# Nanobody mutations against a Gualtarvirus phage protein

Target, a phage protein from Gualtarvirus (possibly one domain of it): MYAYAVVYKDKDGYVEYVKNPDTDSYMLYDNNQTAQKAVSFIKEYYKNLLKPKVITKRRFFKKEIIYERIPDVLRNQYKNILNTITVKKVSIL

Starting nanobody, numbered sequentially along the chain: DVQLQASGGGSVQAGGSLRLSCVASQNLDYGFALGWYRQVPGSQRERVALIYQGKPKYAGSVEGRFTISRDNAKNSIYLQMNNLKPEDSAVYYCRARNVFEYWGQGTQVTVSS

The two are predicted to dock like this:
């Protein structure tokens, strides 16, 4: 019996299984298409986290854009998710 | 790194109240599940309360007595604990989770008879 898991590789290259944030249960699906949709959703979430945070201040007659700095540790974690997150077929005996 | 600092623990008599606070070093968006866990020596950490996408959930043993809340302006989450019982005595930890999991250092809660 097989399932489709959402996985990524940690900083040491080991496969880590992604859990749902609220239930702590593993993200396991009975078909590849559903698992791929979950991966796509997570990618969009982390792409959004990597976008510069624009703090718009209205000063005088123009819009000032201030970019908020993301700590390097978090930036590297987010990039690693984007680079390695994928679907893995697993045996569920 | 996301750092969490829990505080507000202490000693109270049964029936008393405490309010735990957890301050994050980063803004925690609604993609995080934010929770409070507790642990007694020799046991696994157990989830006490969680808030995700604005919806709180509670362990049955604390439902009606504990309330989790968040204050986005202060990067903080809280646990209001009312009608405390001796079995609520534990080290309480806050957690933030998206794909990654971040834990605060614990704060001791001791409830005496």
């Amino acid at each position: 019996m097989y399932a489709y898991a959402v996985v990524y590789k940690d900083k040491d290259g080991y496969v880590e299984y992604v859990k749902n944030p609220d239930t702590d249960s593993y993200m396991l699906y009975d078909n590849n298409q559903t698992a791929q949709k979950a991966v796509s959703f997570i990618k969009e979430y982390y792409k959004n986290l990597l976008k510069p945070k624009v703090i718009t201040k209205r000063r005088f007659f123009k819009k000032e854009i201030i970019y908020e700095r993301i700590p390097d540790v978090l930036r590297n974690q987010y990039k690693n998710i984007l680079n390695t997150i994928t679907v893995k077929k697993v045996s569920i005996l | 790194d996301v750092q969490l600092q829990a505080s507000g623990g202490g000693s109270v008599q049964a029936g008393g109240s405490l309010r735990l606070s957890c301050v994050a070093s980063q803004n925690l968006d609604y993609g995080f599940a934010l929770g409070w866990y507790r642990q007694v020596p020799g046991s696994q950490r157990e989830r006490v309360a969680l808030i995700y996408q604005g919806k709180p959930k509670y362990a049955g043993s604390v439902e009606g007595r504990f309330t989790i809340s968040r204050d986005n302006a202060k990067n903080s989450i809280y646990l209001q604990m009312n009608n405390l019982k001796p079995e609520d005595s534990a080290v309480y930890y806050c957690r933030a989770r998206n794909v990654f999991e971040y834990w605060g250092q614990g704060t001791q809660v001791t409830v005496s008879s």

All structures and binding effects here come from computation, not from measurement.

## Tyr52 to Pro and Tyr102 to Thr

With Tyr52 to Pro and Tyr102 to Thr, predicted affinity sinks far below that of the reference, the best design so far (here the starting nanobody). In the reference, Tyr52 of CDR2 rests on the target's Pro21 and Asp22, and Tyr102 of CDR3 hydrogen-bonds to the target's Gln77. Both replacements are much shorter, but the mutant has no reliable pose, and their effects cannot be separated.

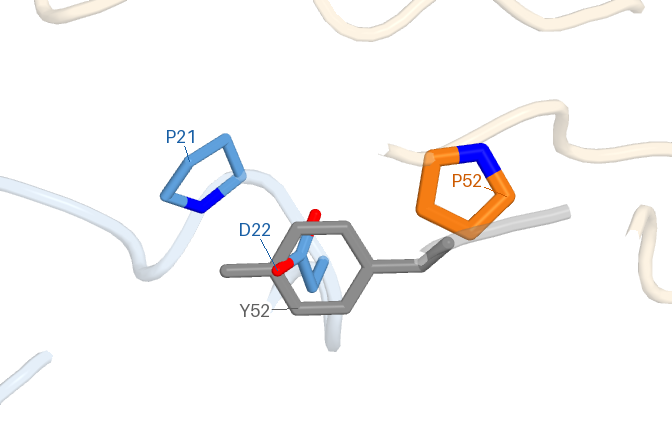
Tyr52 to Pro beside target Pro21 and Asp22, with the old side chain gray, the new one orange and target residues blue. Dashes in these pictures mark polar contacts in a single prediction; only those that persist from model to model count as bonds in the text.

## Tyr52 to Asn

The modelled grip of the Tyr52 to Asn mutant loosens sharply, and its placement is uncertain. This single mutation suggests that the target's Pro21–Asp22 loop needs a broad partner. Aromatic rings pack well against proline, and a small amide offers little equivalent surface.

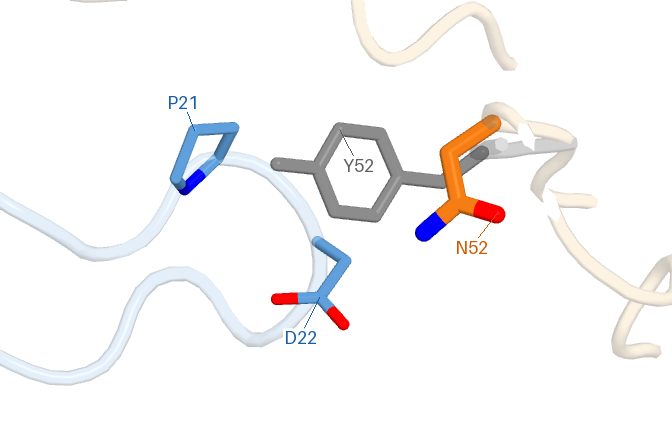
Tyr52 to Asn, overlaid on the reference pose, with target Pro21 and Asp22.

## Gln53 to Phe

Predicted binding after Gln53 to Phe remains comparable. This CDR2 glutamine makes no consistent contact, whereas phenylalanine reaches the target's Tyr45. The binder also adds contacts from Asp29 to target Leu49, Gly31 to target Tyr45 and Lys57 to target Asp22. Why these bring no gain is unclear, and the reference stays.

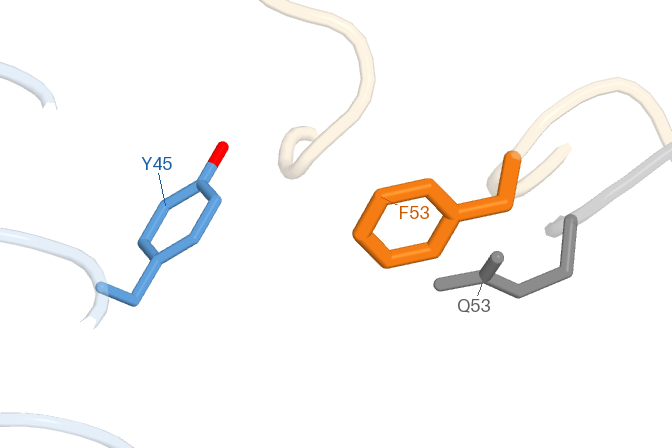
Gln53 to Phe with target Tyr45.

## Ala33 to Gly and Glu101 to Leu

With Ala33 to Gly and Glu101 to Leu introduced, computed affinity falls steeply. Ala33 of CDR1 touches the target's Pro21, while Glu101 of CDR3 has no regular partner on the target. Glycine removes a packing methyl group and leucine removes a charge. Either could matter, and no dependable pose emerges to distinguish them.

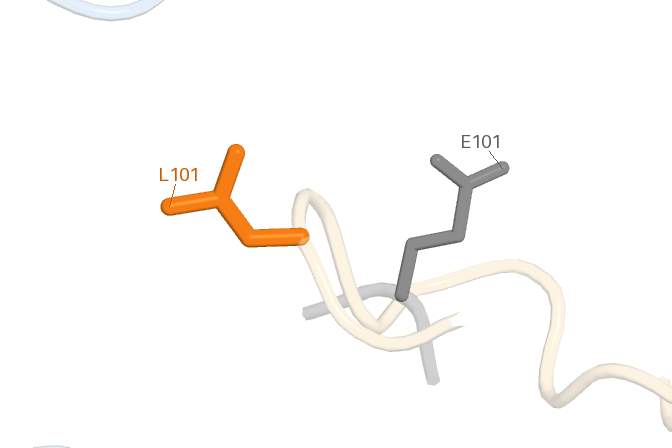
Glu101 to Leu, overlaid on the reference pose, with no target residue near enough to draw.

## Asp29 to Tyr, Tyr52 to Pro and Arg97 to Lys

When Asp29 to Tyr, Tyr52 to Pro and Arg97 to Lys enter the reference, predicted binding declines greatly. Asp29 of CDR1 normally hydrogen-bonds to the target's Tyr45. Arg97 of CDR3 lies against target Lys19 and Pro21 and forms a salt bridge with target Asp24. The mutant cannot be placed with confidence. Losing the ring at binder position 52 again is a plausible cause, though the other mutations may contribute.

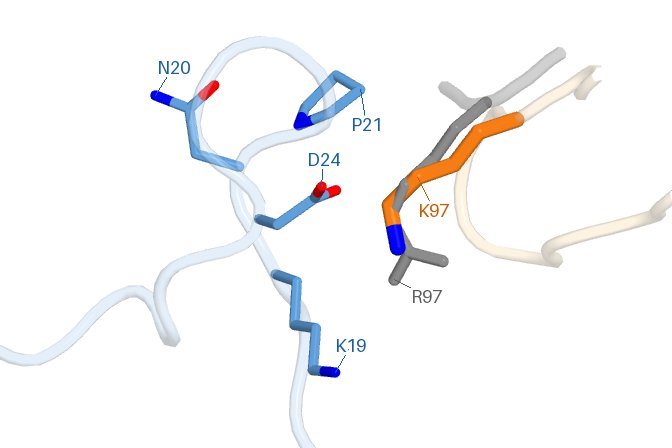
Arg97 to Lys with target Lys19, Asn20, Pro21 and Asp24.

## Phe32 to Trp, Lys57 to Asn and Tyr102 to Phe

The mutant combining Phe32 to Trp, Lys57 to Asn and Tyr102 to Phe has a predicted affinity far below the reference. Phe32 of CDR1 only grazes the target's Tyr45, as Lys57 of CDR2 does the target's Asp22. Phenylalanine at binder position 102 lacks the hydroxyl that can bond to target Gln77. Without a trustworthy pose, the added bulk, lost charge and lost hydroxyl all remain suspects.

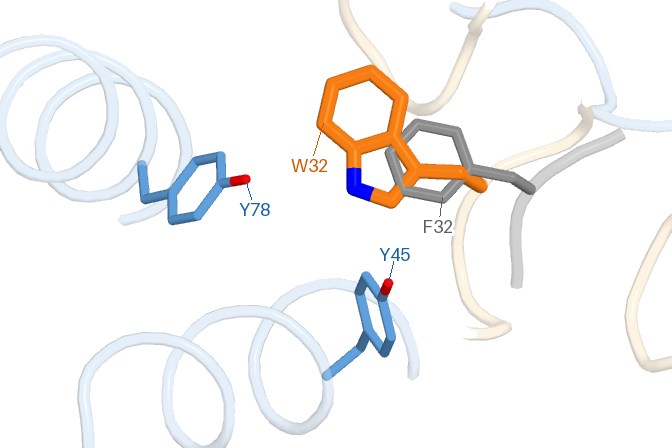
Phe32 to Trp with target Tyr45 and Tyr78.

## Phe32 to Leu and Phe100 to Trp

With Phe32 to Leu and Phe100 to Trp, the computed grip loosens. Phe100 of CDR3 nestles among the target's Tyr8, Tyr46, Gln77 and Ile81, and tryptophan keeps all but Tyr46. The binder shifts, so that Leu32 meets target Leu74, while Val2 and Gln26 leave that residue and Asp29 loses its hydrogen bond to target Tyr45. New CDR1 contacts apparently do not compensate. The larger ring may fit poorly, but it is not tested alone.

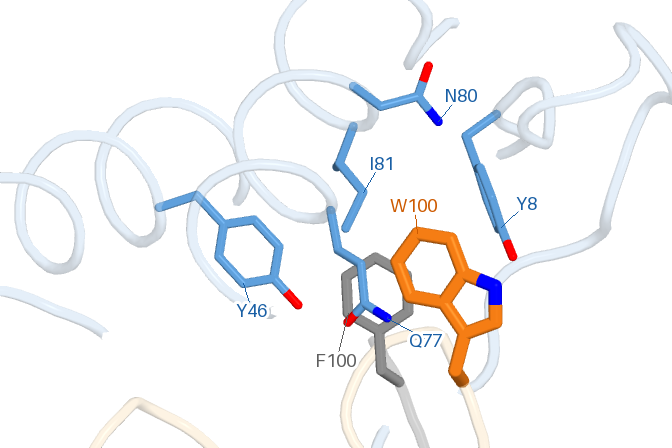
Phe100 to Trp with target Tyr8, Tyr46, Gln77, Asn80 and Ile81.

## Tyr102 to Gln

Predicted binding deteriorates after Tyr102 to Gln, and the pose is unresolved. Glutamine could in principle replace the hydrogen bond to the target's Gln77, so tyrosine's reach or rigidity may matter as well as its polarity.

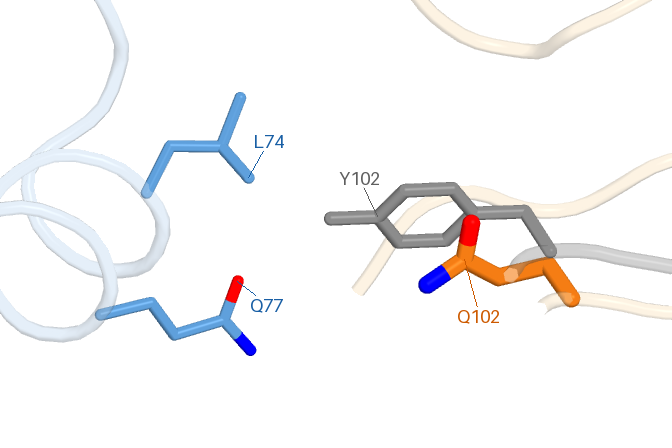
Tyr102 to Gln with target Leu74 and Gln77.

## Val99 to Ile

With Val99 to Ile introduced, modelled affinity rises. In CDR3, valine contacts the target's Tyr8, Val18 and Tyr46, and its backbone hydrogen-bonds to Tyr46. Isoleucine preserves all of this and reaches target Ile81, while the binder's Phe100 picks up target Tyr78. One extra carbon probably fills this hydrophobic pocket better while keeping the branched shape. This mutant becomes the reference.

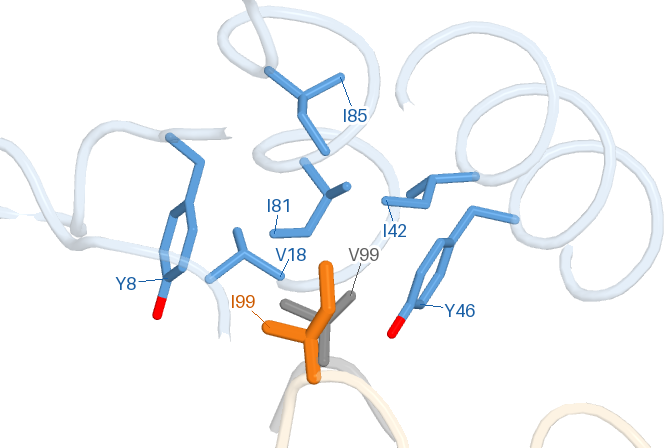
Val99 to Ile with target Tyr8, Val18, Ile42, Tyr46, Ile81 and Ile85.

## Phe32 to Ile and Asn98 to Asp

When Phe32 to Ile and Asn98 to Asp are added, predicted binding improves. Ile32 settles against the target's Tyr45, which phenylalanine only brushed. Asn98 of CDR3 packs against target Tyr45 and hydrogen-bonds to target Tyr46, whereas aspartate does both with each tyrosine, its carboxylate being a good acceptor for their hydroxyls.

The binder's Lys57 also gains a salt bridge to target Asp22, although Asp29 loses its hydrogen bond to target Tyr45 and some contacts with target Pro71 and Leu74 disappear. Neither mutation can take sole credit, and both pass into the reference.

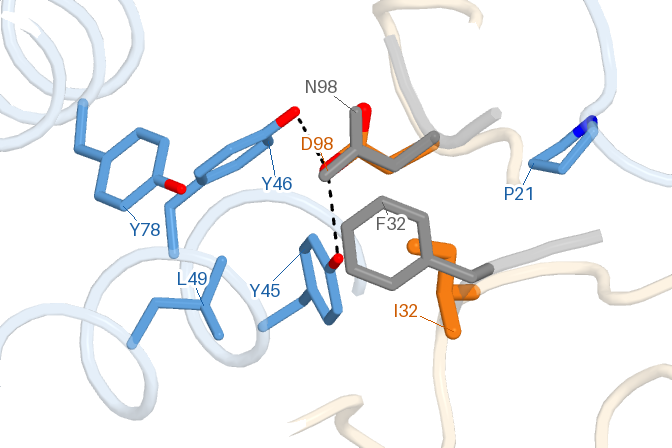
Asn98 to Asp and Phe32 to Ile with target Pro21, Tyr45, Tyr46, Leu49 and Tyr78.

## Asp29 to Glu, Tyr52 to Trp and Asp98 to Gln

The mutant with Asp29 to Glu, Tyr52 to Trp and Asp98 to Gln probably exceeds the reference in computed affinity. Asp29 touches only the target's Tyr45, but the longer glutamate also reaches target Asn48 and Leu49 and forms a salt bridge with target Lys53. Trp52 still covers target Pro21 and Asp22, adding a hydrogen bond to Asp22 and packing against target Phe41.

Gln98 gives up aspartate's hydrogen bonds but stays against both target tyrosines. Elsewhere, Ile99 gains target Ile42 and the salt bridge from Lys57 is lost. Broader packing may explain the gain, which belongs to the three mutations together. All enter the reference.

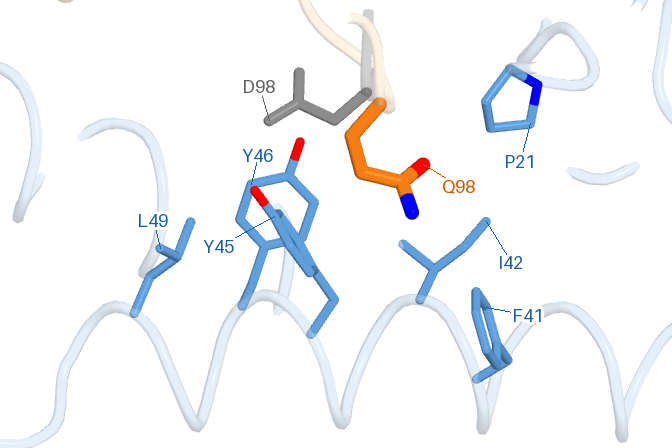
Asp98 to Gln with target Pro21, Phe41, Ile42, Tyr45, Tyr46 and Leu49.

## Gly31 to Phe

The predicted grip of the Gly31 to Phe mutant loosens drastically, with no convincing pose. Gly31 of CDR1 skims the target's Phe41 and Tyr45. There may be no room for a ring, or the loop may need glycine's backbone freedom.

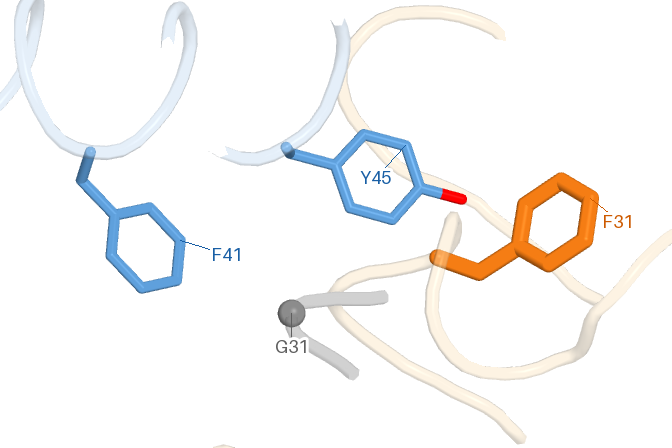
Gly31 to Phe, overlaid on the reference pose, with target Phe41 and Tyr45.

## Glu29 to Tyr

Modelled binding after Glu29 to Tyr remains comparable. Tyrosine keeps the packing on the target's Tyr45, Asn48 and Leu49 but forfeits the salt bridge to target Lys53. The binder's Gln26 trades target Leu74 for a hydrogen bond to target Tyr78, and Glu101 nears the like-charged target Asp24. Reach along the helix seems to matter more here than charge. The reference keeps glutamate.

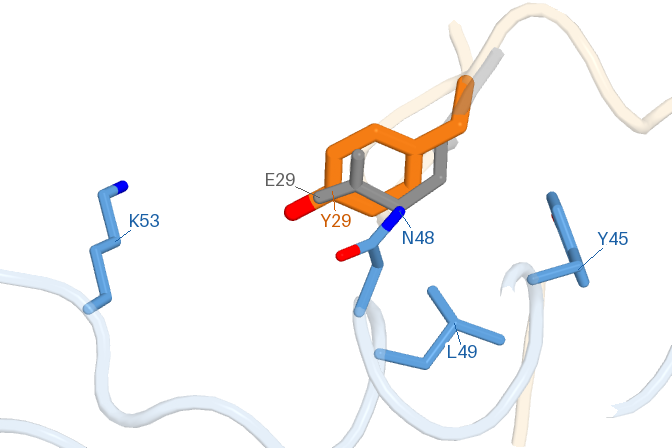
Glu29 to Tyr with target Tyr45, Asn48, Leu49 and Lys53.

## Tyr30 to Trp, Leu50 to Trp and Phe100 to His

With Tyr30 to Trp, Leu50 to Trp and Phe100 to His, computed affinity falls heavily. Tyr30 of CDR1 has only a glancing contact with the target's Tyr45, Leu50 of CDR2 rests on target Asp22, and Phe100 sits against target Tyr46, Gln77 and Ile81. The tryptophans could crowd the interface, and histidine is more polar than phenylalanine, but the pose is too uncertain to assign a cause.

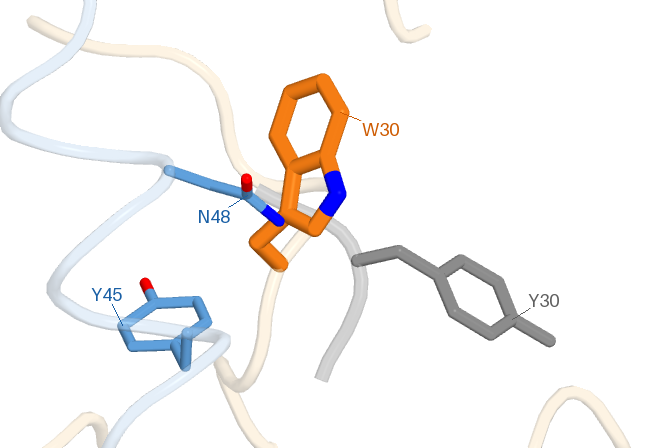
Tyr30 to Trp, overlaid on the reference pose, with target Tyr45 and Asn48.

## Phe100 to Ile

When Phe100 to Ile is introduced, predicted binding declines sharply. Isoleucine retains the target's Gln77 and Ile81 but misses target Tyr46. Further away, the binder's Glu29 slips off target Tyr45 and Asn48, and Trp52 off target Phe41, while Arg47 and Arg97 gain polar contacts with the target's loop. Hydrophobicity alone seems insufficient, and the flat ring may help seat the whole binder.

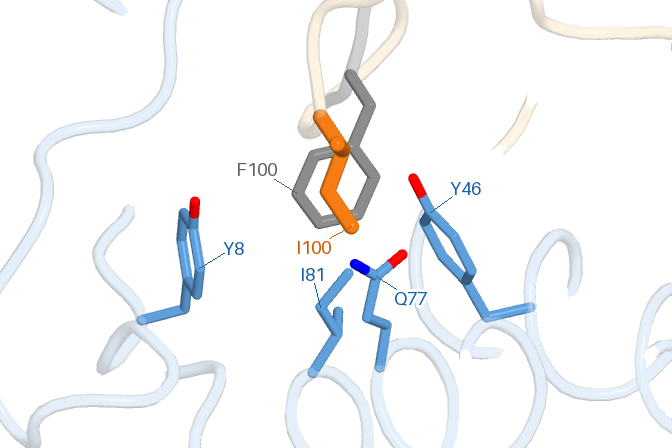
Phe100 to Ile with target Tyr8, Tyr46, Gln77 and Ile81.

## Gln98 to Ser

The Gln98 to Ser mutant's predicted affinity sinks far below the reference. Serine hydrogen-bonds to the target's Tyr46 but loses the packing on both Tyr45 and Tyr46. Glu29 and Trp52 again lose their contacts with target Tyr45, Asn48 and Phe41, and Glu101 approaches target Asp24. Asparagine, aspartate and glutamine at this position all pack against target Tyr45, so serine is probably too short.

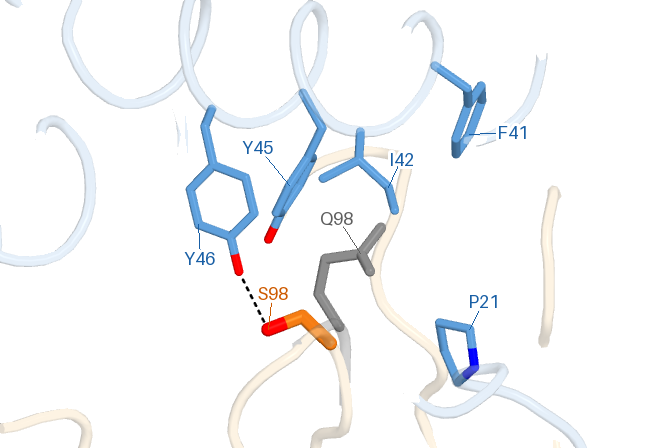
Gln98 to Ser with target Pro21, Phe41, Ile42, Tyr45 and Tyr46.

## The resulting design

The best design carries Asp29 to Glu, Phe32 to Ile, Tyr52 to Trp, Asn98 to Gln and Val99 to Ile. It is predicted to bind far better than the starting nanobody, with a confidently modelled interface.

Final sequence: DVQLQASGGGSVQAGGSLRLSCVASQNLEYGIALGWYRQVPGSQRERVALIWQGKPKYAGSVEGRFTISRDNAKNSIYLQMNNLKPEDSAVYYCRARQIFEYWGQGTQVTVSS

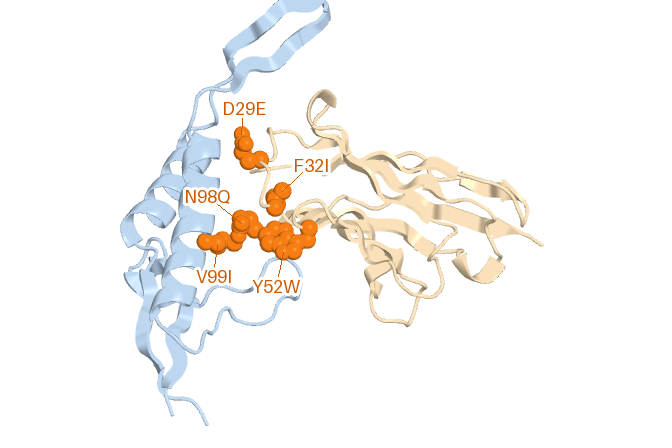
The final complex, with the target pale blue, the binder pale orange and side chains that differ from the start as orange spheres.

## What this target wants

The predictions favor close packing around the target's Tyr45 and Tyr46. In CDR3, that means a side chain long enough to lie against the tyrosines at 98, isoleucine in the hydrophobic pocket at 99, and phenylalanine at 100. In CDR1, glutamate or tyrosine at 29 reaches along the same helix, supported by isoleucine at 32.

At the target's Pro21–Asp24 loop, the favored design places a large aromatic residue at binder position 52 and keeps Arg95 and Arg97 paired with target Asp24, though neither arginine is tested alone.

The predictions argue against small residues at binder positions 52 and 98, a bulky ring at 31, isoleucine at 100 and glutamine at 102. An added hydrogen bond or salt bridge appears to be poor compensation for lost packing.